The target is an NRDE family protein from Alphaproteobacteria.

Target sequence: MCVAAVAWHAHPDWPLLVAANRDEFHARPSAPLARWQDGSGIVAGRDCLGGGTWLGVAESGRKAPGGMVLVTNYRVPEGSVPGRPSRGKLVTDLLQGREPGPIETMNPFNLIQVKGGEARFLTNHPQSTSRPLAPGLHGLSNGGFDLPWPKTLQVQQAVASWLSAAPNAADGLSALLDALRAETPDPRLAQPEQGPEPRFAPVFIRNPVYGTRCSTVIAVHRSGAGKIAERSFAPDGSTSGEIHIDLDWSEG

Starting minibinder sequence: LLEALIEYGASESDREIVMDFFGDDAELSDFIIEGLKKGIPITELLKQAINNPEFREKYFKAHQ

Predicted starting complex, target first:
């Protein structure tokens, strides 16, 4: 389970802002945020089991614009089907400019891809759909795209607050990382029957078996200067590390 | 699997999470039940399961 907010061209100085939590079994091995050393050009945390990622960036280069891809599982009552192609590999393929295989054969997902000045929403549930992402604030979790789940609204509100504080390129991402620690649902976000079960309702999930493994924030300034920051958590919810990477990220 | 989780003292939160993800799978349920009977905590059993190549490929890779 994950929660994310994406601001796409929602502010004249900040074409892209992302705030996300990754929830997973603590037993599932992950590597922290890094520039990958395999020649892929990916900046992301890594799922050591599948070899892919849930959220990553491709930096801009001489002939390539910046890229960002984020995937969330779409929870269905039937659960996940074993043996299906990896959704994490889909993320790494798209970040490298590779065409994906048949997405309808994967377990259900929601995905946002940004490449240069363009953004897309992609899903395979209930049917394969690809469409442009409108400028604005978007929420993504484990249900339908942009559903007003309490936790997605709470993260969107934190992103909106960061933008309205008139940030500049030197501003840190600590306020967004702190907001991603919210263990209490906002009582003013009154749609609990549209959200997940109470144990998955908070932005930050603290549980000894399954919980928030990391918080990741991305901010891209219109100058092409970007930042990605990731805070990692131990099974008890305590911070175990924090990594900041400066990015070259331009729309081209 | 739920009956074993209750009998061997799993918290309500842990029972709900384990049942959500693994409750319909007989092989993984049997593995967890047998481990609980031996006194192995659920957190350790999940570490063992994800390090087992068969369970890893069949059940854990699909989750991500």
């Amino acid at each position: 389970m994950c929660v994310a907010a994406v601001a796409w061209h929602a502010h004249p100085d900040w074409p892209l802002l992302v705030a996300a939590n990754r929830d997973e079994f603590h037993a599932r091995p992950s590597a922290p945020l890094a520039r990958w050393q395999d020649g892929s050009g990916i900046v992301a945390g890594r799922d050591c089991l599948g070899g892919g990622t849930w959220l990553g960036v491709a930096e801009s280069g001489r002939k390539a614009p910046g890229g960002m891809v984020l995937v969330t599982n779409y929870r269905v009552p039937e659960g996940s089907v074993p043996g299906r192609p990896s959704r994490g590999k889909l993320v790494t393929d798209l970040l490298q400019g590779r065409e994906p295989g048949p997405i309808e054969t994967m377990n259900p997902f929601n995905l946002i891809q940004v490449k240069g000045g363009e953004a897309r929403f992609l899903t395979n549930h209930p049917q394969s759909t690809s469409r442009p992402l409108a400028p604005g604030l978007h929420g993504l979790s484990n249900g339908g795209f942009d559903l007003p789940w309490p936790k997605t609204l709470q993260v969107q509100q934190a992103v909106a607050s960061w933008l309205s504080a008139a940030p500049n390129a030197a501003d840190g991402l600590s306020a967004l990382l702190d907001a991603l620690r919210a263990e209490t649902p906002d009582p003013r976000l009154a749609q609990p029957e549209q959200g997940p079960e109470p144990r998955f309702a908070p932005v930050f999930i603290r549980n000894p078996v399954y919980g928030t493994r990391c918080s990741t924030v991305i901010a891209v300034h219109r100058s092409g200067a970007g930042k990605i920051a990731e805070r990692s958590f131990a099974p008890d919810g305590s911070t175990s590390g924090e990594i900041h990477i400066d990015l070259d990220w331009s729309e081209g | 699997l739920l009956e074993a989780l209750i009998e061997y003292g799993a918290s309500e939160s842990d029972r709900e999470i384990v049942m959500d993800f693994f409750g319909d799978d007989a092989e993984l349920s049997d593995f967890i039940i047998e481990g609980l009977k031996k006194g192995i905590p659920i957190t350790e059993l999940l570490k063992q399961a994800i390090n087992n190549p068969e369970f890893r490929e069949k059940y854990f890779k699909a989750h991500q």

All structures and effects described here are a model's predictions, plausible but untested by experiment.

Design 1 makes the substitution L46M in binder helix 4, where leucine rests against target V209. It is predicted to bind much more tightly and becomes the current lead. M46 keeps that contact and binder I42 joins it, while binder S13 loses a hydrogen bond to target N207 and binder I50 leaves target L49. Flexible, unbranched methionine may fit better around V209, though the contacts alone do not explain so large a gain.

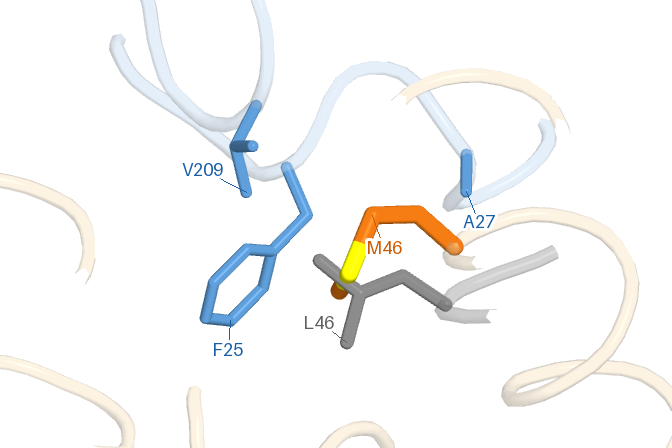
L46M near target F25, A27 and V209, with the old side chain gray, the new one orange and target residues blue. The close-ups each come from a single predicted structure, whose polar contacts are dashed; the text follows the consensus of the predictions, so the two can differ.

Design 2 combines I17D and F22M in helix 2. I17 lies against target R199, F200, N207 and Y210, and F22 against target F25 and V209. Predicted affinity decreases sharply, and both substitutions are dropped. The model finds no reliable binding arrangement. Burying a carboxylate among aromatic rings is a likely cost, but F22M may also contribute.

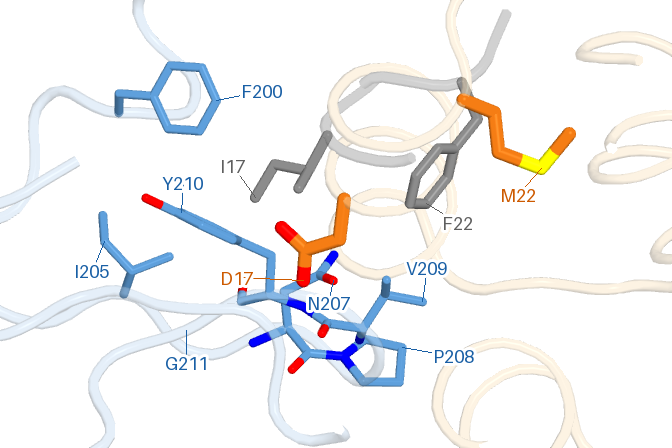
I17D and F22M, overlaid on the earlier pose, near target F200, N207, V209 and Y210.

Design 3 carries I42L, E57D and A62V. I42 touches target V209, while in helix 5, E57 grazes target P82 and G83 and the A62 backbone hydrogen-bonds to target S80 and R87. This design is expected to be a weaker binder than the current lead. L42 still meets V209, D57 loses contact, and V62 keeps its hydrogen bonds while adding packing against target S80, V81 and P82. These contacts offer no clear explanation for the decline.

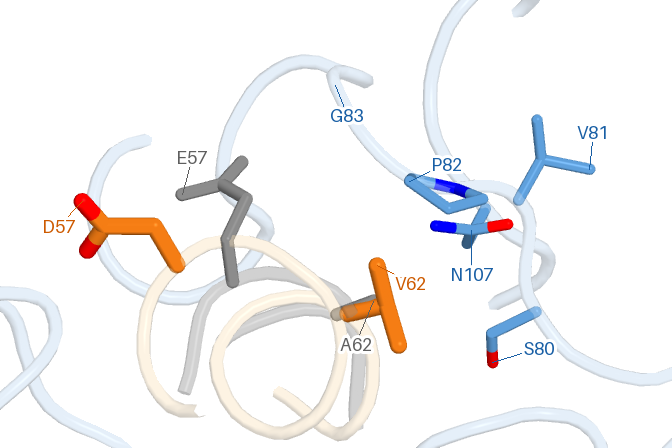
A62V and E57D beside target S80, V81, P82 and G83.

Design 4 pairs S13Q with M46I. S13, in helix 2, only brushes target N207, and M46 sits against target V209. The pair is expected to hurt considerably and is discarded. No dependable pose emerges. Isoleucine branches close to the backbone and may fit poorly where methionine and leucine are accommodated, although its effect cannot be separated from that of S13Q.

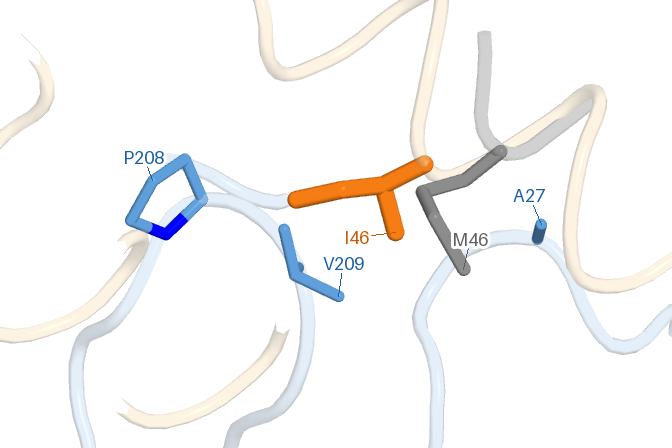
M46I, overlaid on the earlier pose, near target A27, P208 and V209.

Design 5 introduces S13E, D20E and K58R. S13 and K58 lightly touch target N207 and P82, respectively. D20, in helix 2, forms salt bridges with target R75 and R199 but lies near the negative charge of target E197. Predicted affinity is higher, making this the current lead. The pose shifts, and E20 keeps its salt bridges without the close approach to E197. E13 hydrogen-bonds to the target R206 backbone and binder E16 to the target F200 backbone, while R58 remains peripheral. Reduced repulsion and the new hydrogen bonds could both matter.

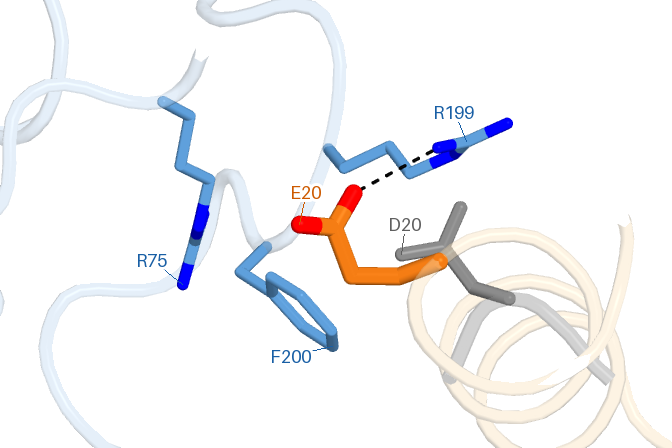
D20E with target R75, R199 and F200.

Design 6 contains I50V, E57M and F60I. I50, in helix 4, contacts target F25, E57 skims target P82, and F60, in helix 5, lies against target F25, R28 and L49. The design is predicted to bind far more weakly, so the current lead stands. The model cannot place it with confidence. Shrinking two hydrophobic side chains may leave the surface around F25 poorly covered.

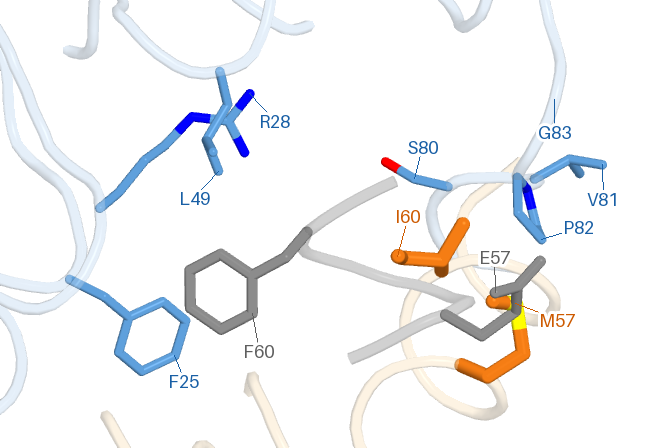
F60I and E57M, overlaid on the earlier pose, near target F25, R28, L49 and P82.

Design 7 tests E57L with A62H. E57 has only slight contact with target P82, as does A62 with target S80, V81, P82 and N107. Predicted affinity is much lower, and neither substitution is kept. The binding mode becomes uncertain. A histidine ring may be too large so close to the target's S80–P82 loop, though E57L could share the responsibility.

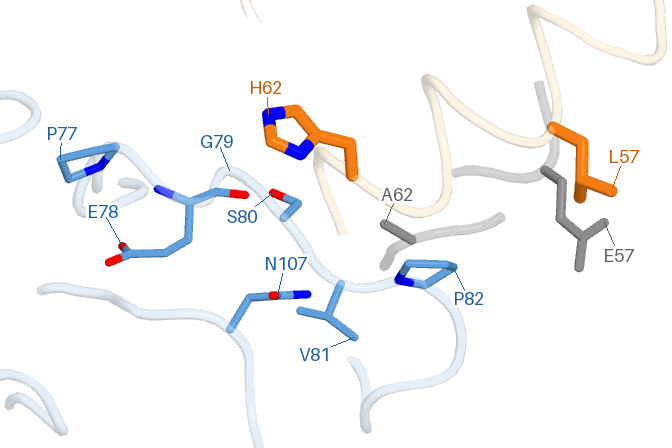
A62H and E57L, overlaid on the earlier pose, near target S80, V81, P82 and N107.

Design 8 has the single substitution Y59K in helix 5. The tyrosine hydrogen-bonds to target E24 and packs against target F25. The change is expected to hurt greatly and is rejected. K59 makes no lasting contact, and binder F55 also loses F25, despite new contacts from binder R56, K61 and A62. Lysine might seem a natural partner for E24, but the site appears to favor an aromatic ring and a hydrogen-bond donor in one side chain.

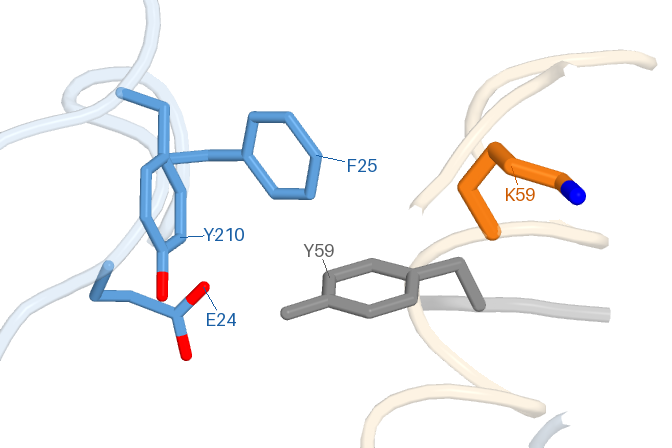
Y59K with target E24, F25 and Y210.

Design 9 combines M19Y, K61S and Q64S. M19 and K61 graze target R199 and G83, respectively. The C-terminal Q64 hydrogen-bonds to target E24 and, backbone to backbone, to target G88. A much weaker binder is expected, and the current lead is retained. No convincing complex is modelled. Serine may be too short to replace glutamine's link to E24, but the other substitutions remain possible causes.

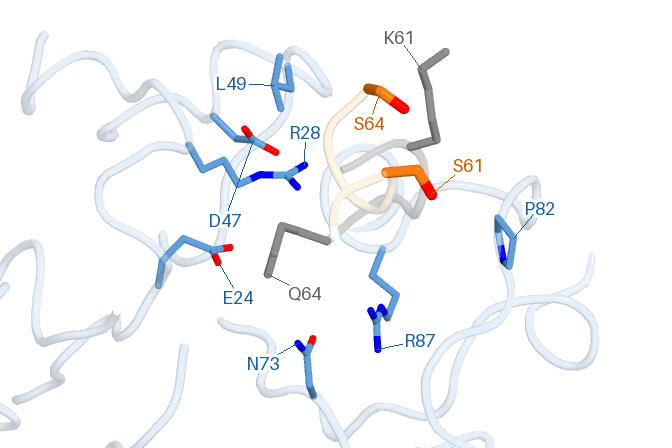
Q64S and K61S, overlaid on the earlier pose, near target E24, R28, P82 and R87.

Design 10 makes E16I, M19Q and Q64D. E16, in helix 2, rests on target R199 and hydrogen-bonds to the target F200 backbone, M19 brushes R199, and Q64 bonds to target E24 and G88. Predicted affinity decreases, and the set is dropped. In a shifted pose, I16 lacks the hydrogen bond and Q19 loses contact. D64 gains a salt bridge with target R87 but approaches target D47, and binder I50 and F55 leave target F25. Repulsion and lost packing may outweigh the new polar contacts.

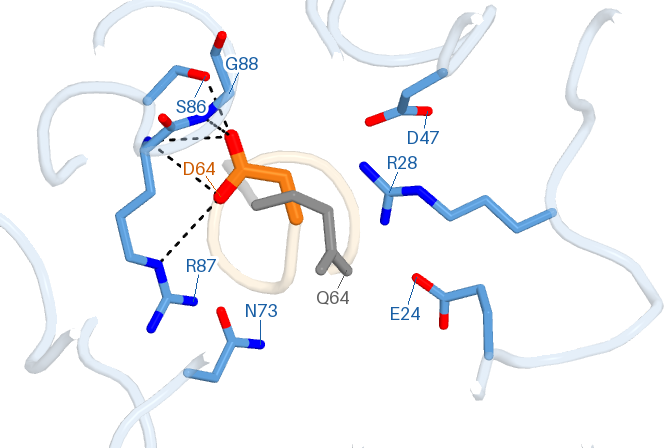
Q64D among target E24, D47, S86, R87 and G88.

Design 11 brings together F31M, F60Y and H63N. F31, in helix 3, has no consistent target contact, F60 meets target F25, R28 and L49, and H63, in the tail, loosely touches target R84–R87. This design is predicted to bind more tightly and takes over as the current lead. M31 stays out of the interface, Y60 retains R28 and L49, and N63 hydrogen-bonds to target N73 and, through its backbone, to R28. Binder K61 gains a backbone hydrogen bond with target G83. A better-seated C-terminal end may account for the gain.

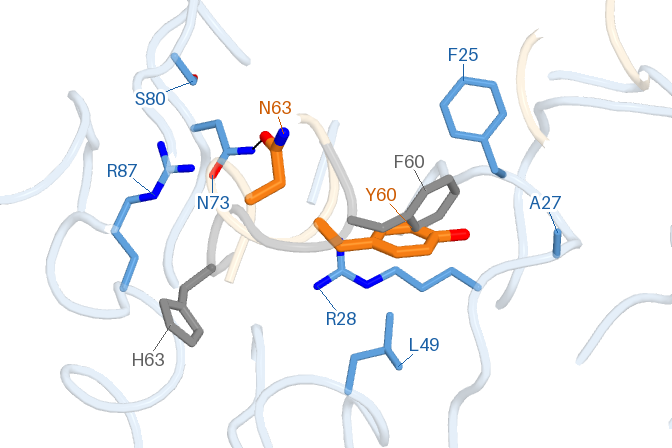
H63N and F60Y near target F25, R28, L49 and N73.

Design 12 carries F21V, F22Y and R58I. F21, in helix 2, lies against target F25 and Y210, F22 against F25, and R58 against target P82. Predicted affinity falls steeply, leaving the current lead in place. The model gives no trustworthy pose. Valine probably cannot fill the space that phenylalanine occupies between the target's rings, although F21V is not tested alone.

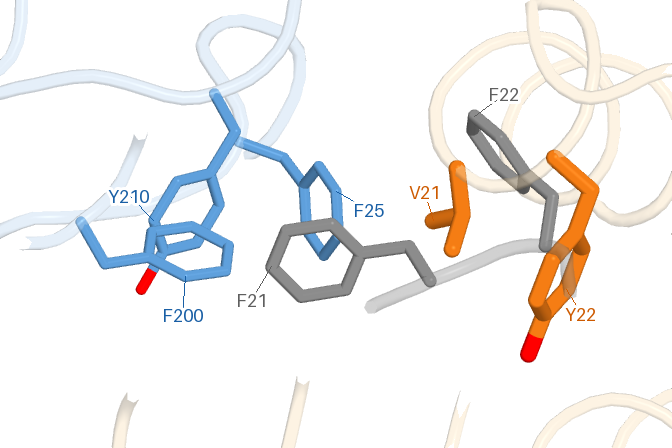
F21V and F22Y with target F25, F200 and Y210.

Design 13 pairs G23E with F55W. G23, in the loop after helix 2, makes no persistent contact, and F55, in helix 5, touches target F25. The pair is expected to help, and the design becomes the current lead. E23 forms a salt bridge with target R199, and W55 stays against F25. Either the added charge pairing or the broader aromatic surface could be responsible.

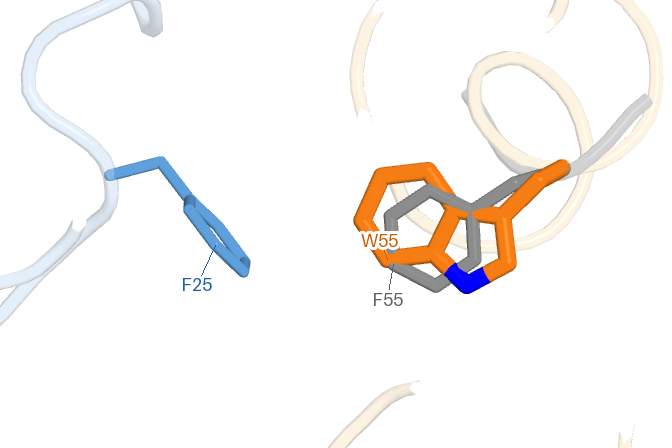
F55W beside target F25.

Design 14 contains E16P, F22L and A62Q. E16 contacts target R199 and F200, and F22 just reaches target F25. A62 nestles against target S80–P82, its backbone hydrogen-bonded to target R87 and N107. The design is predicted to bind much more weakly and is set aside. Its placement on the target is unresolved. Proline may distort helix 2 as well as remove the E16 hydrogen bond, and glutamine may crowd the target loop.

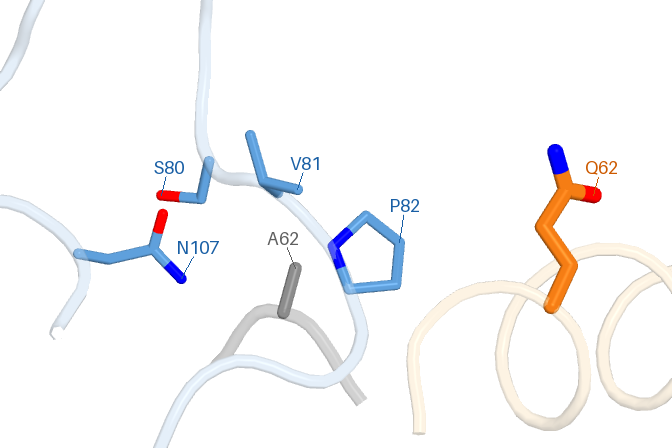
A62Q, overlaid on the earlier pose, near target S80, V81, P82 and N107.

Design 15 introduces I17M, F21M and A62M. I17 contacts target F200, N207 and Y210, F21 contacts target F25 and Y210, and A62 adjoins target S80–P82. Predicted affinity is far lower, and none is carried forward. A well-defined pose is lacking. Methionine preserves hydrophobicity but not shape, which may matter at these closely fitted positions.

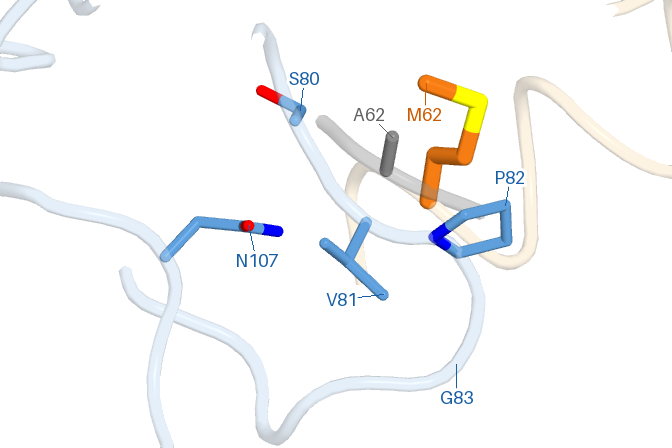
A62M beside target S80, V81, P82 and N107.

Design 16 makes A4V in helix 1, where alanine has no regular contact with the target. Predicted affinity is essentially unchanged, so the current lead stays. V4 is likewise outside the interface. The salt bridge between binder E23 and target R199 disappears, which suggests that it is not essential.

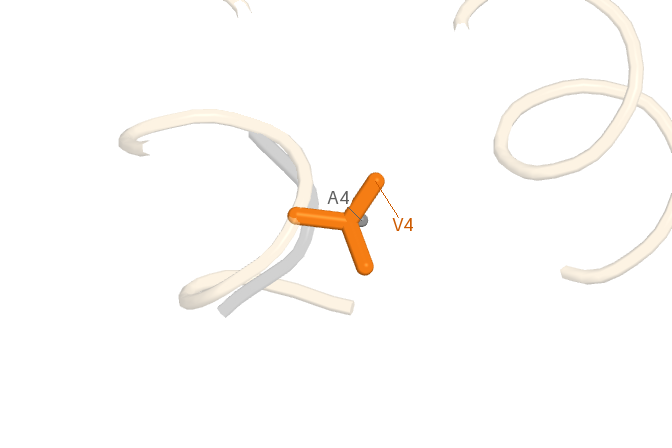
A4V, with no target residue close enough to be drawn.

Design 17 combines A10V and T43V. A10 sits in a loop clear of the target, and T43, in helix 4, touches target P208. The design is predicted to bind about as tightly as the current lead and is not adopted. V10 makes no stable contact, and V43 still meets P208. Valine resembles threonine in shape, so the hydroxyl probably matters little here.

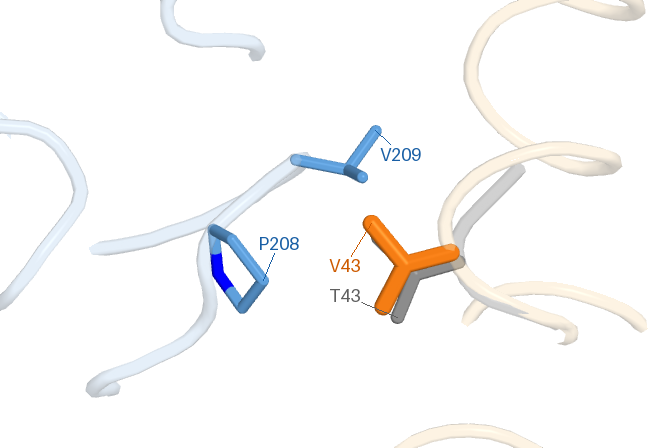
T43V with target P208 and V209.

Design 13 is the best overall and is predicted to bind much more tightly than the starting minibinder. It carries S13E, D20E, G23E, F31M, L46M, F55W, R58 in place of K58, F60Y and H63N.

Final sequence: LLEALIEYGASEEDREIVMEFFEDDAELSDMIIEGLKKGIPITELMKQAINNPEWRERYYKANQ

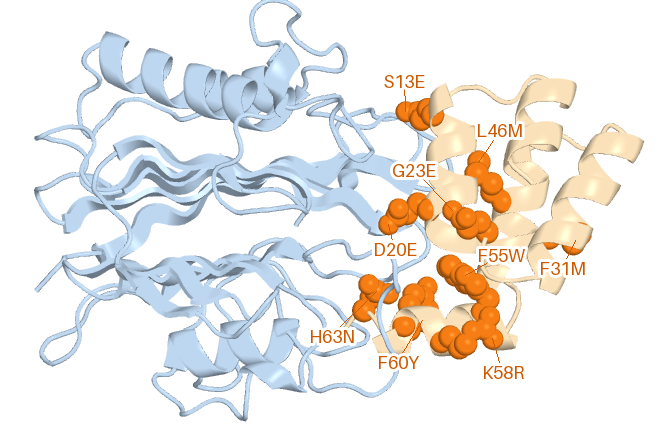
The final complex, with the target pale blue, the binder pale orange and side chains that differ from the start as orange spheres.

The predictions favor a binder that covers target F25, F200 and Y210 with well-fitted hydrophobic side chains: I17, F21, I50 and an aromatic residue at position 55. The clearest single-position evidence supports methionine at 46, against target V209, and tyrosine at 59, against target E24 and F25. Target R75 and R199 suit an acidic partner such as binder E20, with binder E16 hydrogen-bonding to the F200 backbone. At the C-terminal end, the favored pattern is an aromatic residue at 60 against target R28 and L49, a small A62, and polar N63 and Q64, with backbone hydrogen bonds anchoring the tail.

The predictions disfavor lysine at binder position 59. Less certainly, since these substitutions come in combinations, they argue against charge at 17, loss of the ring at 21 or 60, replacement of F22, proline in helix 2, bulk at 62 and an acidic side chain near target D47.